# Side-chain requirements for a minibinder against a CheW-like domain

The site considered here combines nonpolar strands with a loop rich in proline and glycine, and charged side chains lie close by. A binder must therefore cover hydrophobic surface without depriving nearby polar groups of hydrogen-bond partners. The target is a CheW-like domain-containing protein from unclassified Elusimicrobiota, and its sequence may represent one domain of that protein.

Target sequence: MTEKVSDAGILKKRAETMAAAAEERPAAGKKEEFLEFRLAGESYAVELALVREVCSGREITRIPGAPRFMAGVANIRGQILPVADLGLFFGIGAEPAGPREIVILRARAPEGTGTAGEIRELCVLADAVCGVRRVSAAEIQPPPPGFSGIHAKYLGGLTRQGLIIFLADRFLEADHAAAAELNGRDQ

The 67-residue binder presents two helices joined by a loop.

Starting sequence: MDEEIIRRFIERLRRPSRAFKHFLSIIKEFAGDEDEYDIEEAKKFFKKMIKEFEKEQKKLEKELRKQ

Predicted starting complex, target first:
Amino acid sequence: MTEKVSDAGILKKRAETMAAAAEERPAAGKKEEFLEFRLAGESYAVELALVREVCSGREITRIPGAPRFMAGVANIRGQILPVADLGLFFGIGAEPAGPREIVILRARAPEGTGTAGEIRELCVLADAVCGVRRVSAAEIQPPPPGFSGIHAKYLGGLTRQGLIIFLADRFLEADHAAAAELNGRDQ
Amino acid sequence: MDEEIIRRFIERLRRPSRAFKHFLSIIKEFAGDEDEYDIEEAKKFFKKMIKEFEKEQKKLEKELRKQ
Repeated sequence: MTEKVSDAGILKKRAETMAAAAEERPAAGKKEEFLEFRLAGESYAVELALVREVCSGREITRIPGAPRFMAGVANIRGQILPVADLGLFFGIGAEPAGPREIVILRARAPEGTGTAGEIRELCVLADAVCGVRRVSAAEIQPPPPGFSGIHAKYLGGLTRQGLIIFLADRFLEADHAAAAELNGRDQ
Repeated sequence: MDEEIIRRFIERLRRPSRAFKHFLSIIKEFAGDEDEYDIEEAKKFFKKMIKEFEKEQKKLEKELRKQ
């Protein structure tokens, strides 16, 4: 007994297949590009859209009195930027060995803050930059319950392959709020 | 003297001060009880850095005005 397939059914399936193909590229798995980097033997990732550039071989001027997770300031072609040591910030790294790379993060302040529309840039140190990865939100699992590092709220989870997601947008948002309090005095 | 060049020069003088405030805001937002730090020591050092940048920028301003 052969099953009948109507002409309307064939056209409907064909339209659905073409619509899925046309939308599949922009919404296929909702993969976004991330910059993969290393901290203390672990792989981390940050949304590529938040990365301005990666620099090697830049001198970092240590600021006396700053906490250890603040590596200092760097002069990037005349622009002075603060540099945070992410390994120390997350409480996972020992003293760095050898030269490290600077990842410059950039974002606009979100709407509803006192600094809406302001662009904030800061540097973070990575042990190495490994390249760009495509990751879907569905691949990201919540951090395990025993993950208790300081500032763990800026880690958005991990993939099964051990890629840990750094929520740089939340980190930069907190930085914008703190800056707004200081700038309010200077107007 | 070209007013646009002078304006950009003045704006560059403010970048170390903005970086200094930014650096302090990161400390205030993120440093916890386990972190050892001394805000006043950091401020003193930044004030020295800003003065050195200002001296260098004044030299550049002088050179630009000769053009």

All structures and binding effects below are computed, and none has been measured. Each step mutates the working design, the best so far, and is compared with it.

## 1. R18V and F23M

Taken together, R18V and F23M appear to disfavor binding strongly. Both lie in the binder's first helix, where R18 only grazes target E118 but F23 rests against target I63, A66, M70, G72, V73 and P82. The mutant has no reliable modelled placement, so the loss cannot be traced to either mutation.

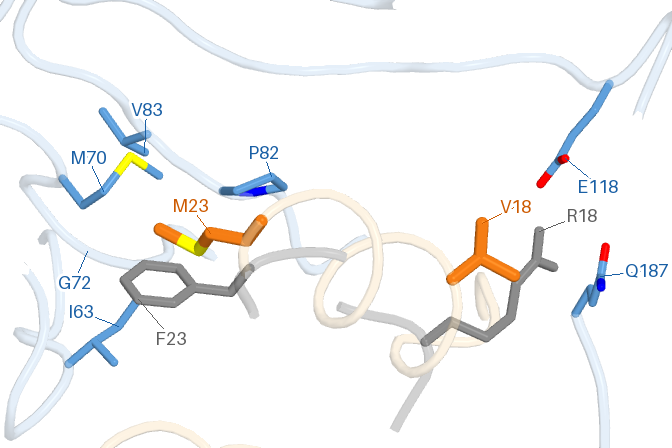
R18V and F23M near target I63, M70, P82 and E118, with old side chains gray, new ones orange and target residues blue. In every panel, a dashed line is a polar contact in that particular model; the text counts only contacts that most of the models share.

## 2. H22N

With H22N introduced, predicted affinity falls sharply. In the first helix, H22 lies against target P82 and hydrogen-bonds to R120 and D175. Asparagine is also polar but shorter, and may be unable to span these partners, although the complex is too uncertain to show this.

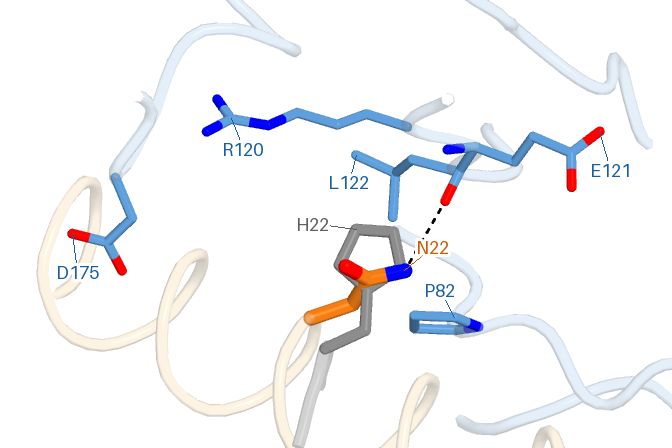
H22N beside target P82, R120 and D175.

## 3. K21R and A42Y

The computed outcome of K21R with A42Y is strongly negative for binding. K21, in the first helix, just brushes target L182, while A42, in the second, makes a backbone hydrogen bond with target P64. No dependable arrangement emerges. A tyrosine ring could crowd so close an approach, but its effect is not isolated.

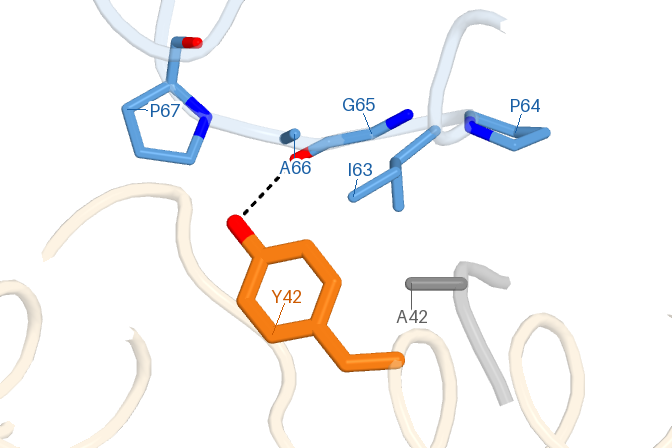
A42Y beside the target loop from I63 to P67.

## 4. F23L and E41N

Given F23L and E41N, the model expects greatly diminished binding. Leucine replaces the ring on the central hydrophobic patch with a branched group, and asparagine shortens a second-helix residue that lies against target P64 and G65. Either could loosen the fit, and the mutant is not placed well enough to distinguish them.

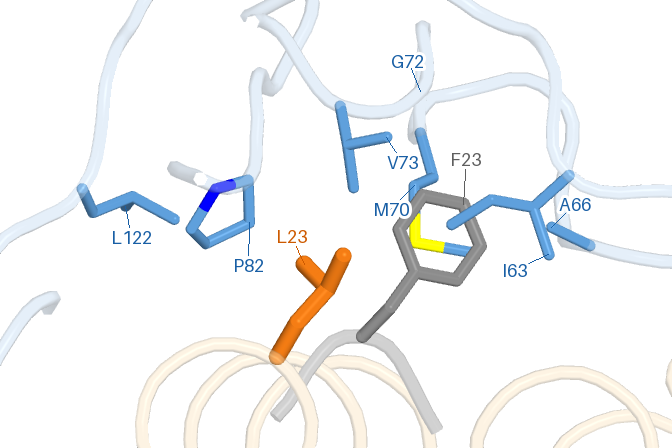
F23L among target I63, M70, V73 and P82.

## 5. F30Y and E41D

As a pair, F30Y and E41D appear highly unfavorable to binding. Late in the first helix, F30 contacts target F69, F89, H151, Y154, F171 and A174. Tyrosine adds a hydroxyl to that ring, while aspartate shortens the side chain facing target P64. With no credible complex, the cause remains open.

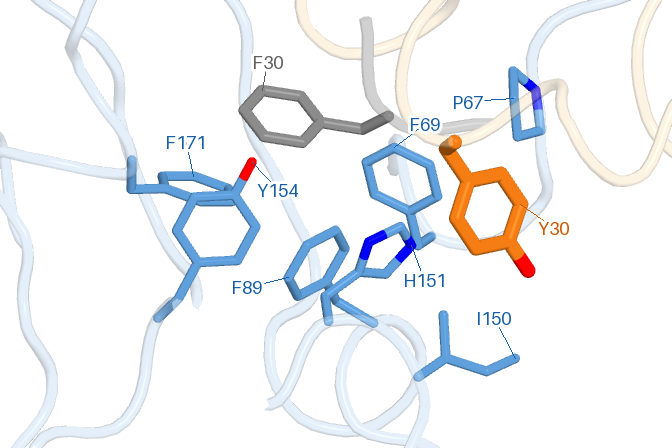
F30Y among target F69, F89, H151, Y154 and F171.

## 6. Y37F

With Y37F in place, modelled affinity drops steeply. Y37, in the binder's loop, covers target A66 and P67. The mutation removes only a hydroxyl with no evident hydrogen bond to the target, so the contacts do not explain why the binder loses a well-defined position.

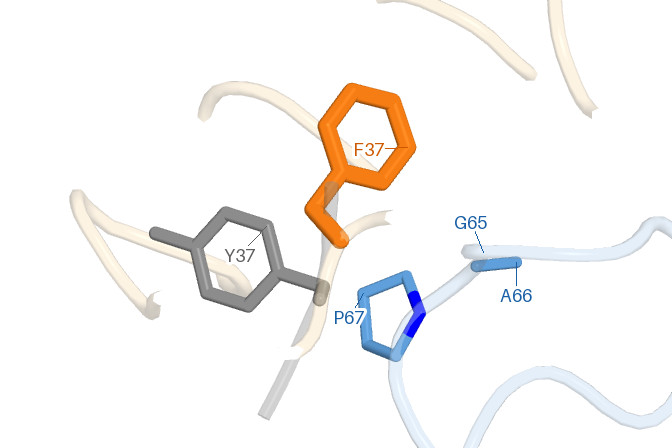
Y37F beside target G65, A66 and P67.

## 7. F23H and F46Y

For F23H with F46Y, the computed result is markedly negative for binding. F46, in the second helix, shares target I63 and V73 with binder F23. Both mutations bring polar groups to this patch, plausibly at a cost in desolvation, but no trustworthy structure is obtained. The starting sequence remains the working design.

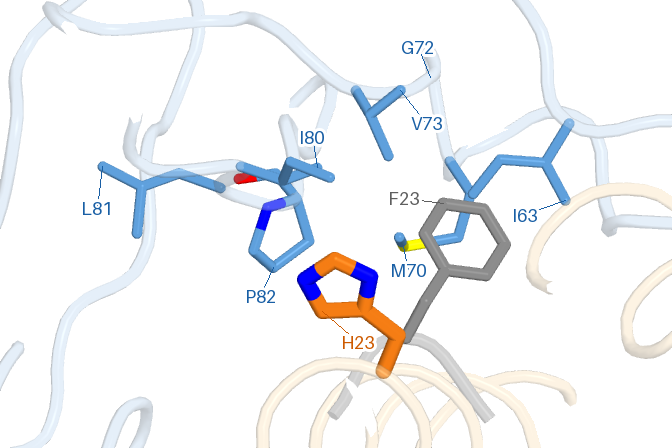
F23H among target I63, M70, V73 and P82.

## 8. P16S and A42T

Given P16S and A42T, the model expects improved binding. P16, in the first helix, has no lasting target contact, whereas S16 hydrogen-bonds to the backbone of target I80. T42 exchanges alanine's backbone bond with target P64 for a hydrogen bond to the backbone of G65. Small hydroxyl-bearing residues seem suited to these exposed peptide groups, though neither is tested alone.

The binder also shifts: its F23 leaves target I63, and its R12 bonds to the backbone of target R77. Both mutations enter the working design.

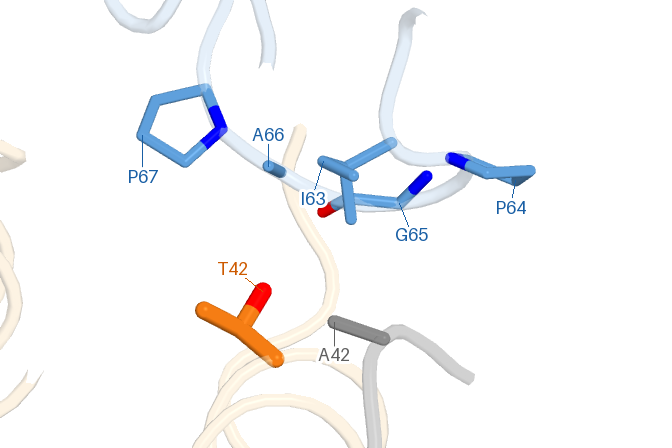
A42T beside target P64, G65 and A66.

## 9. F20N and F30E

Together, F20N and F30E appear to weaken binding severely. In the first helix, F20 covers target V73, I80, L81 and P82, and asparagine trades all this for a hydrogen bond to the I80 backbone. E30 retains contact with target F89, H151 and Y154, adding hydrogen bonds to the latter two and a salt bridge with K153. These polar gains apparently fail to offset the lost packing, and the pair is discarded.

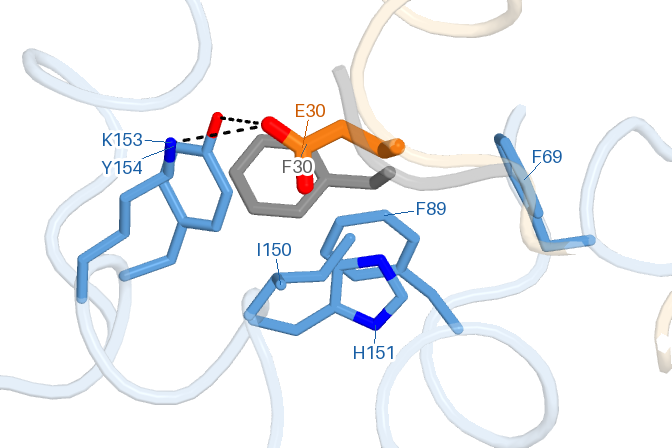
F30E among target F89, H151, K153 and Y154.

## 10. R18Y and F46A

With R18Y and F46A introduced, predicted affinity falls greatly. In the working design, R18 now forms a salt bridge with target E118. Tyrosine keeps the contact and hydrogen-bonds to target R120, but cannot pair charges. Alanine, meanwhile, gives up the contact of F46 with target M70. Either loss could account for the decline.

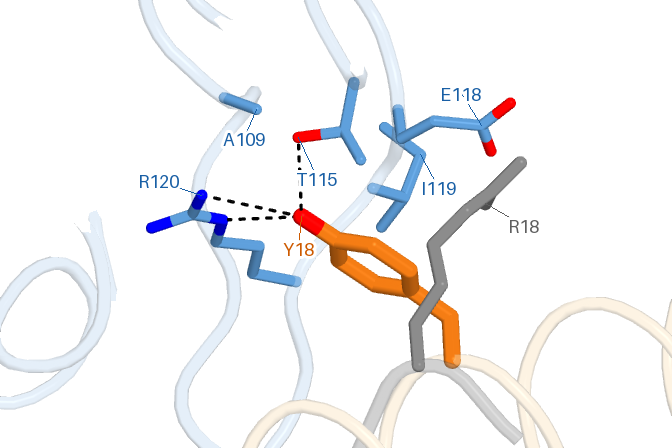
R18Y beside target E118, I119 and R120.

## 11. K21G and D38S

The computed effect of K21G with D38S is negative for binding. K21 now lies against target A179, L182 and N183 and hydrogen-bonds to N183; glycine scarcely reaches this region and may also destabilize the helix. In the binder's loop, S38 still touches target G65 but loses the backbone hydrogen bond made by D38. The two costs cannot be separated.

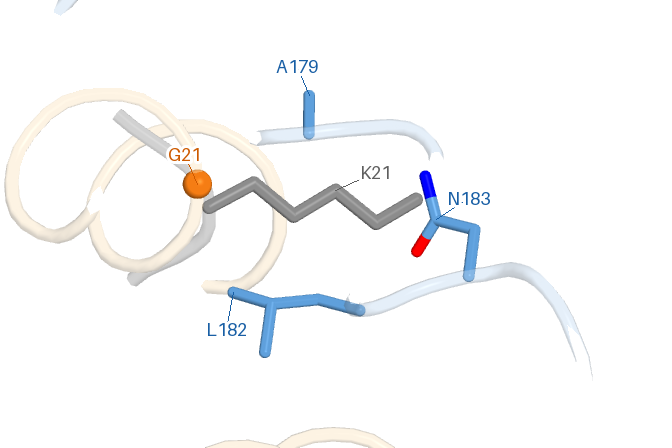
K21G near target A179, L182 and N183.

## 12. R18K

Given R18K, the model expects diminished binding. Lysine preserves both the contact and the salt bridge with target E118, although binder K21 loses its hydrogen bond to target N183. The contacts explain little, but charge alone seems insufficient, and arginine's longer reach and broad guanidinium group may matter. R18 is retained.

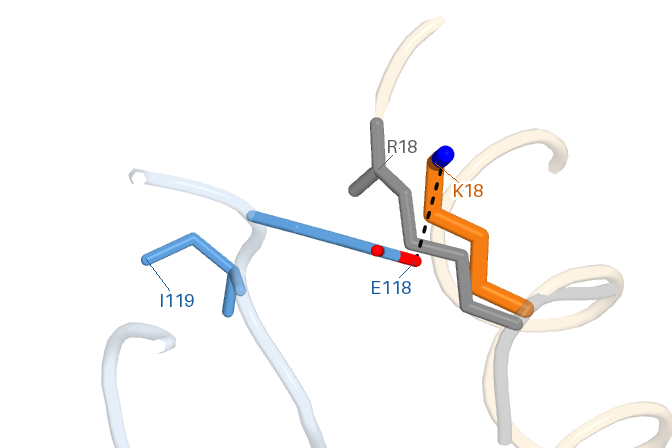
R18K beside target E118 and I119.

## 13. F30E

Taken on its own, F30E appears to favor binding. Glutamate loses the ring's contact with target I150 but keeps F89, H151 and Y154, and the backbone bond to H151. It adds hydrogen bonds to H151 and Y154 and a salt bridge with K153, suggesting that this partly aromatic site accommodates a carboxylate well. F30E is carried forward, and its result implicates F20N in the loss at step 9.

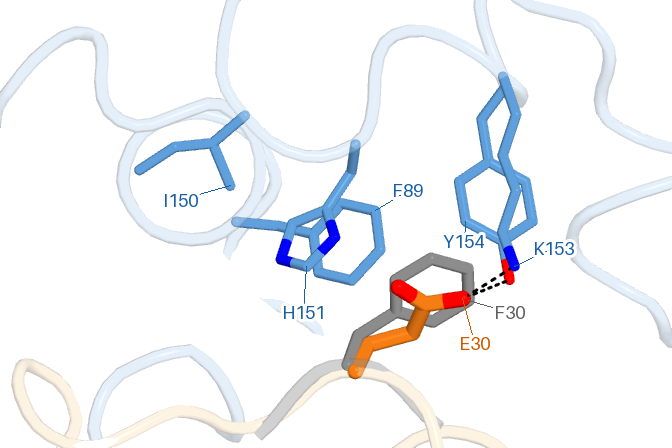
F30E with target F89, H151, K153 and Y154.

## 14. F23M and S25R

With F23M and S25R introduced, predicted affinity rises. Methionine keeps the contacts that F23 now makes with target M70, P82, A84 and L122, while releasing F69 and V83. Binder I27 gains target M70 and binder F46 regains I63, perhaps because a flexible side chain lets its neighbors settle.

Position 25, in the first helix, has no persistent target contact before or after, yet a contribution from arginine cannot be excluded. The contrast with step 1 may reflect R18V there or the mutations adopted since. Both changes join the working design.

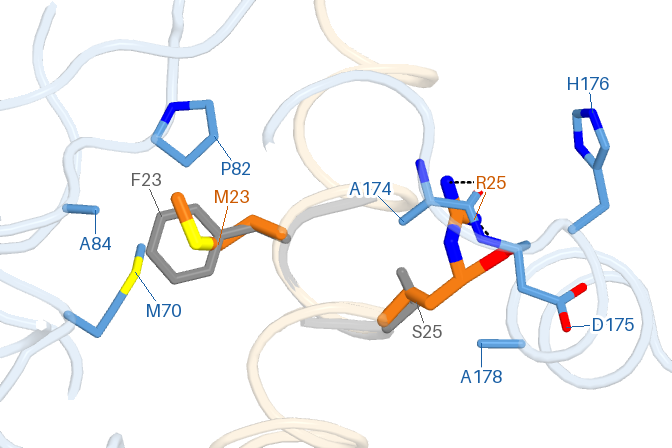
F23M and S25R near target M70, P82, A84 and A178.

## 15. R12K

Computed against the working design, R12K is essentially flat for binding. In the first helix, R12 lies against target G78 and Q79. Lysine keeps Q79 and hydrogen-bonds to the backbone of target R77, so either long, basic side chain seems adequate. The working design keeps R12.

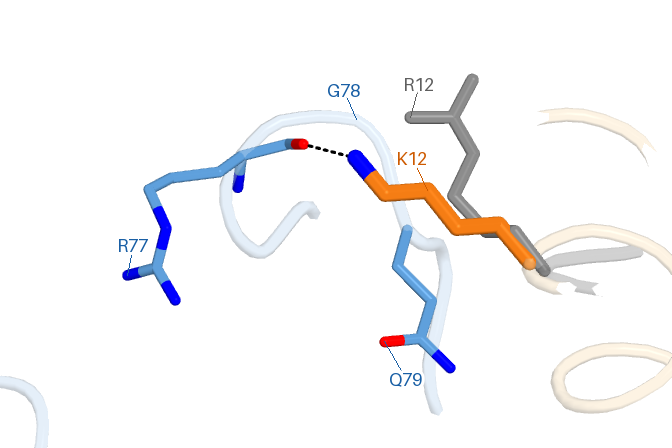
R12K beside target R77, G78 and Q79.

## What the target asks of a binder

The best design overall is that of step 14, carrying P16S, F23M, S25R, F30E and A42T. Its interface is modelled with confidence, and it is predicted to bind far better than the starting design.

Final sequence: MDEEIIRRFIERLRRSSRAFKHMLRIIKEEAGDEDEYDIEETKKFFKKMIKEFEKEQKKLEKELRKQ

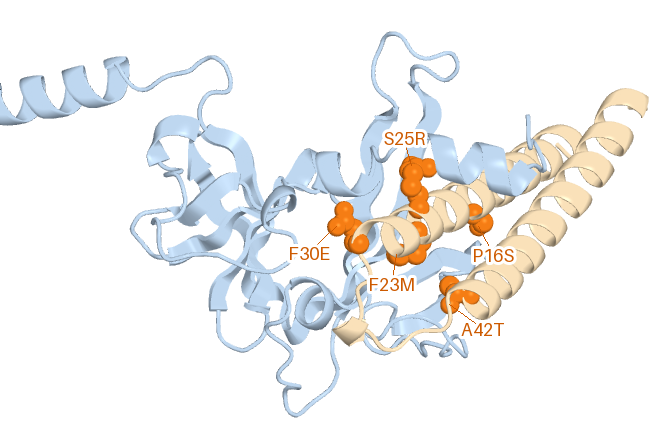
The final complex, with the target pale blue, the binder pale orange and side chains that differ from the start as orange spheres.

The predictions favor a nonpolar center, with binder F20 over target V73 and I80 to P82, M23 against M70, P82, A84 and L122, and I27 and F46 also meeting M70. Around it they favor polar groups with specific partners: binder S16 and T42 at the backbones of target I80 and G65, R18 at E118, and E30 among H151, K153 and Y154. Binder position 12 accepts arginine or lysine.

The predictions argue against replacing the ring at binder position 20 with a small polar group, and against the seemingly conservative R18K. H22N and Y37F are also disfavored, although both were tested only before the binder shifted. Bulk at position 42, truncation or added polarity at 46, and glycine at 21 warrant caution, on the weaker evidence of paired mutations.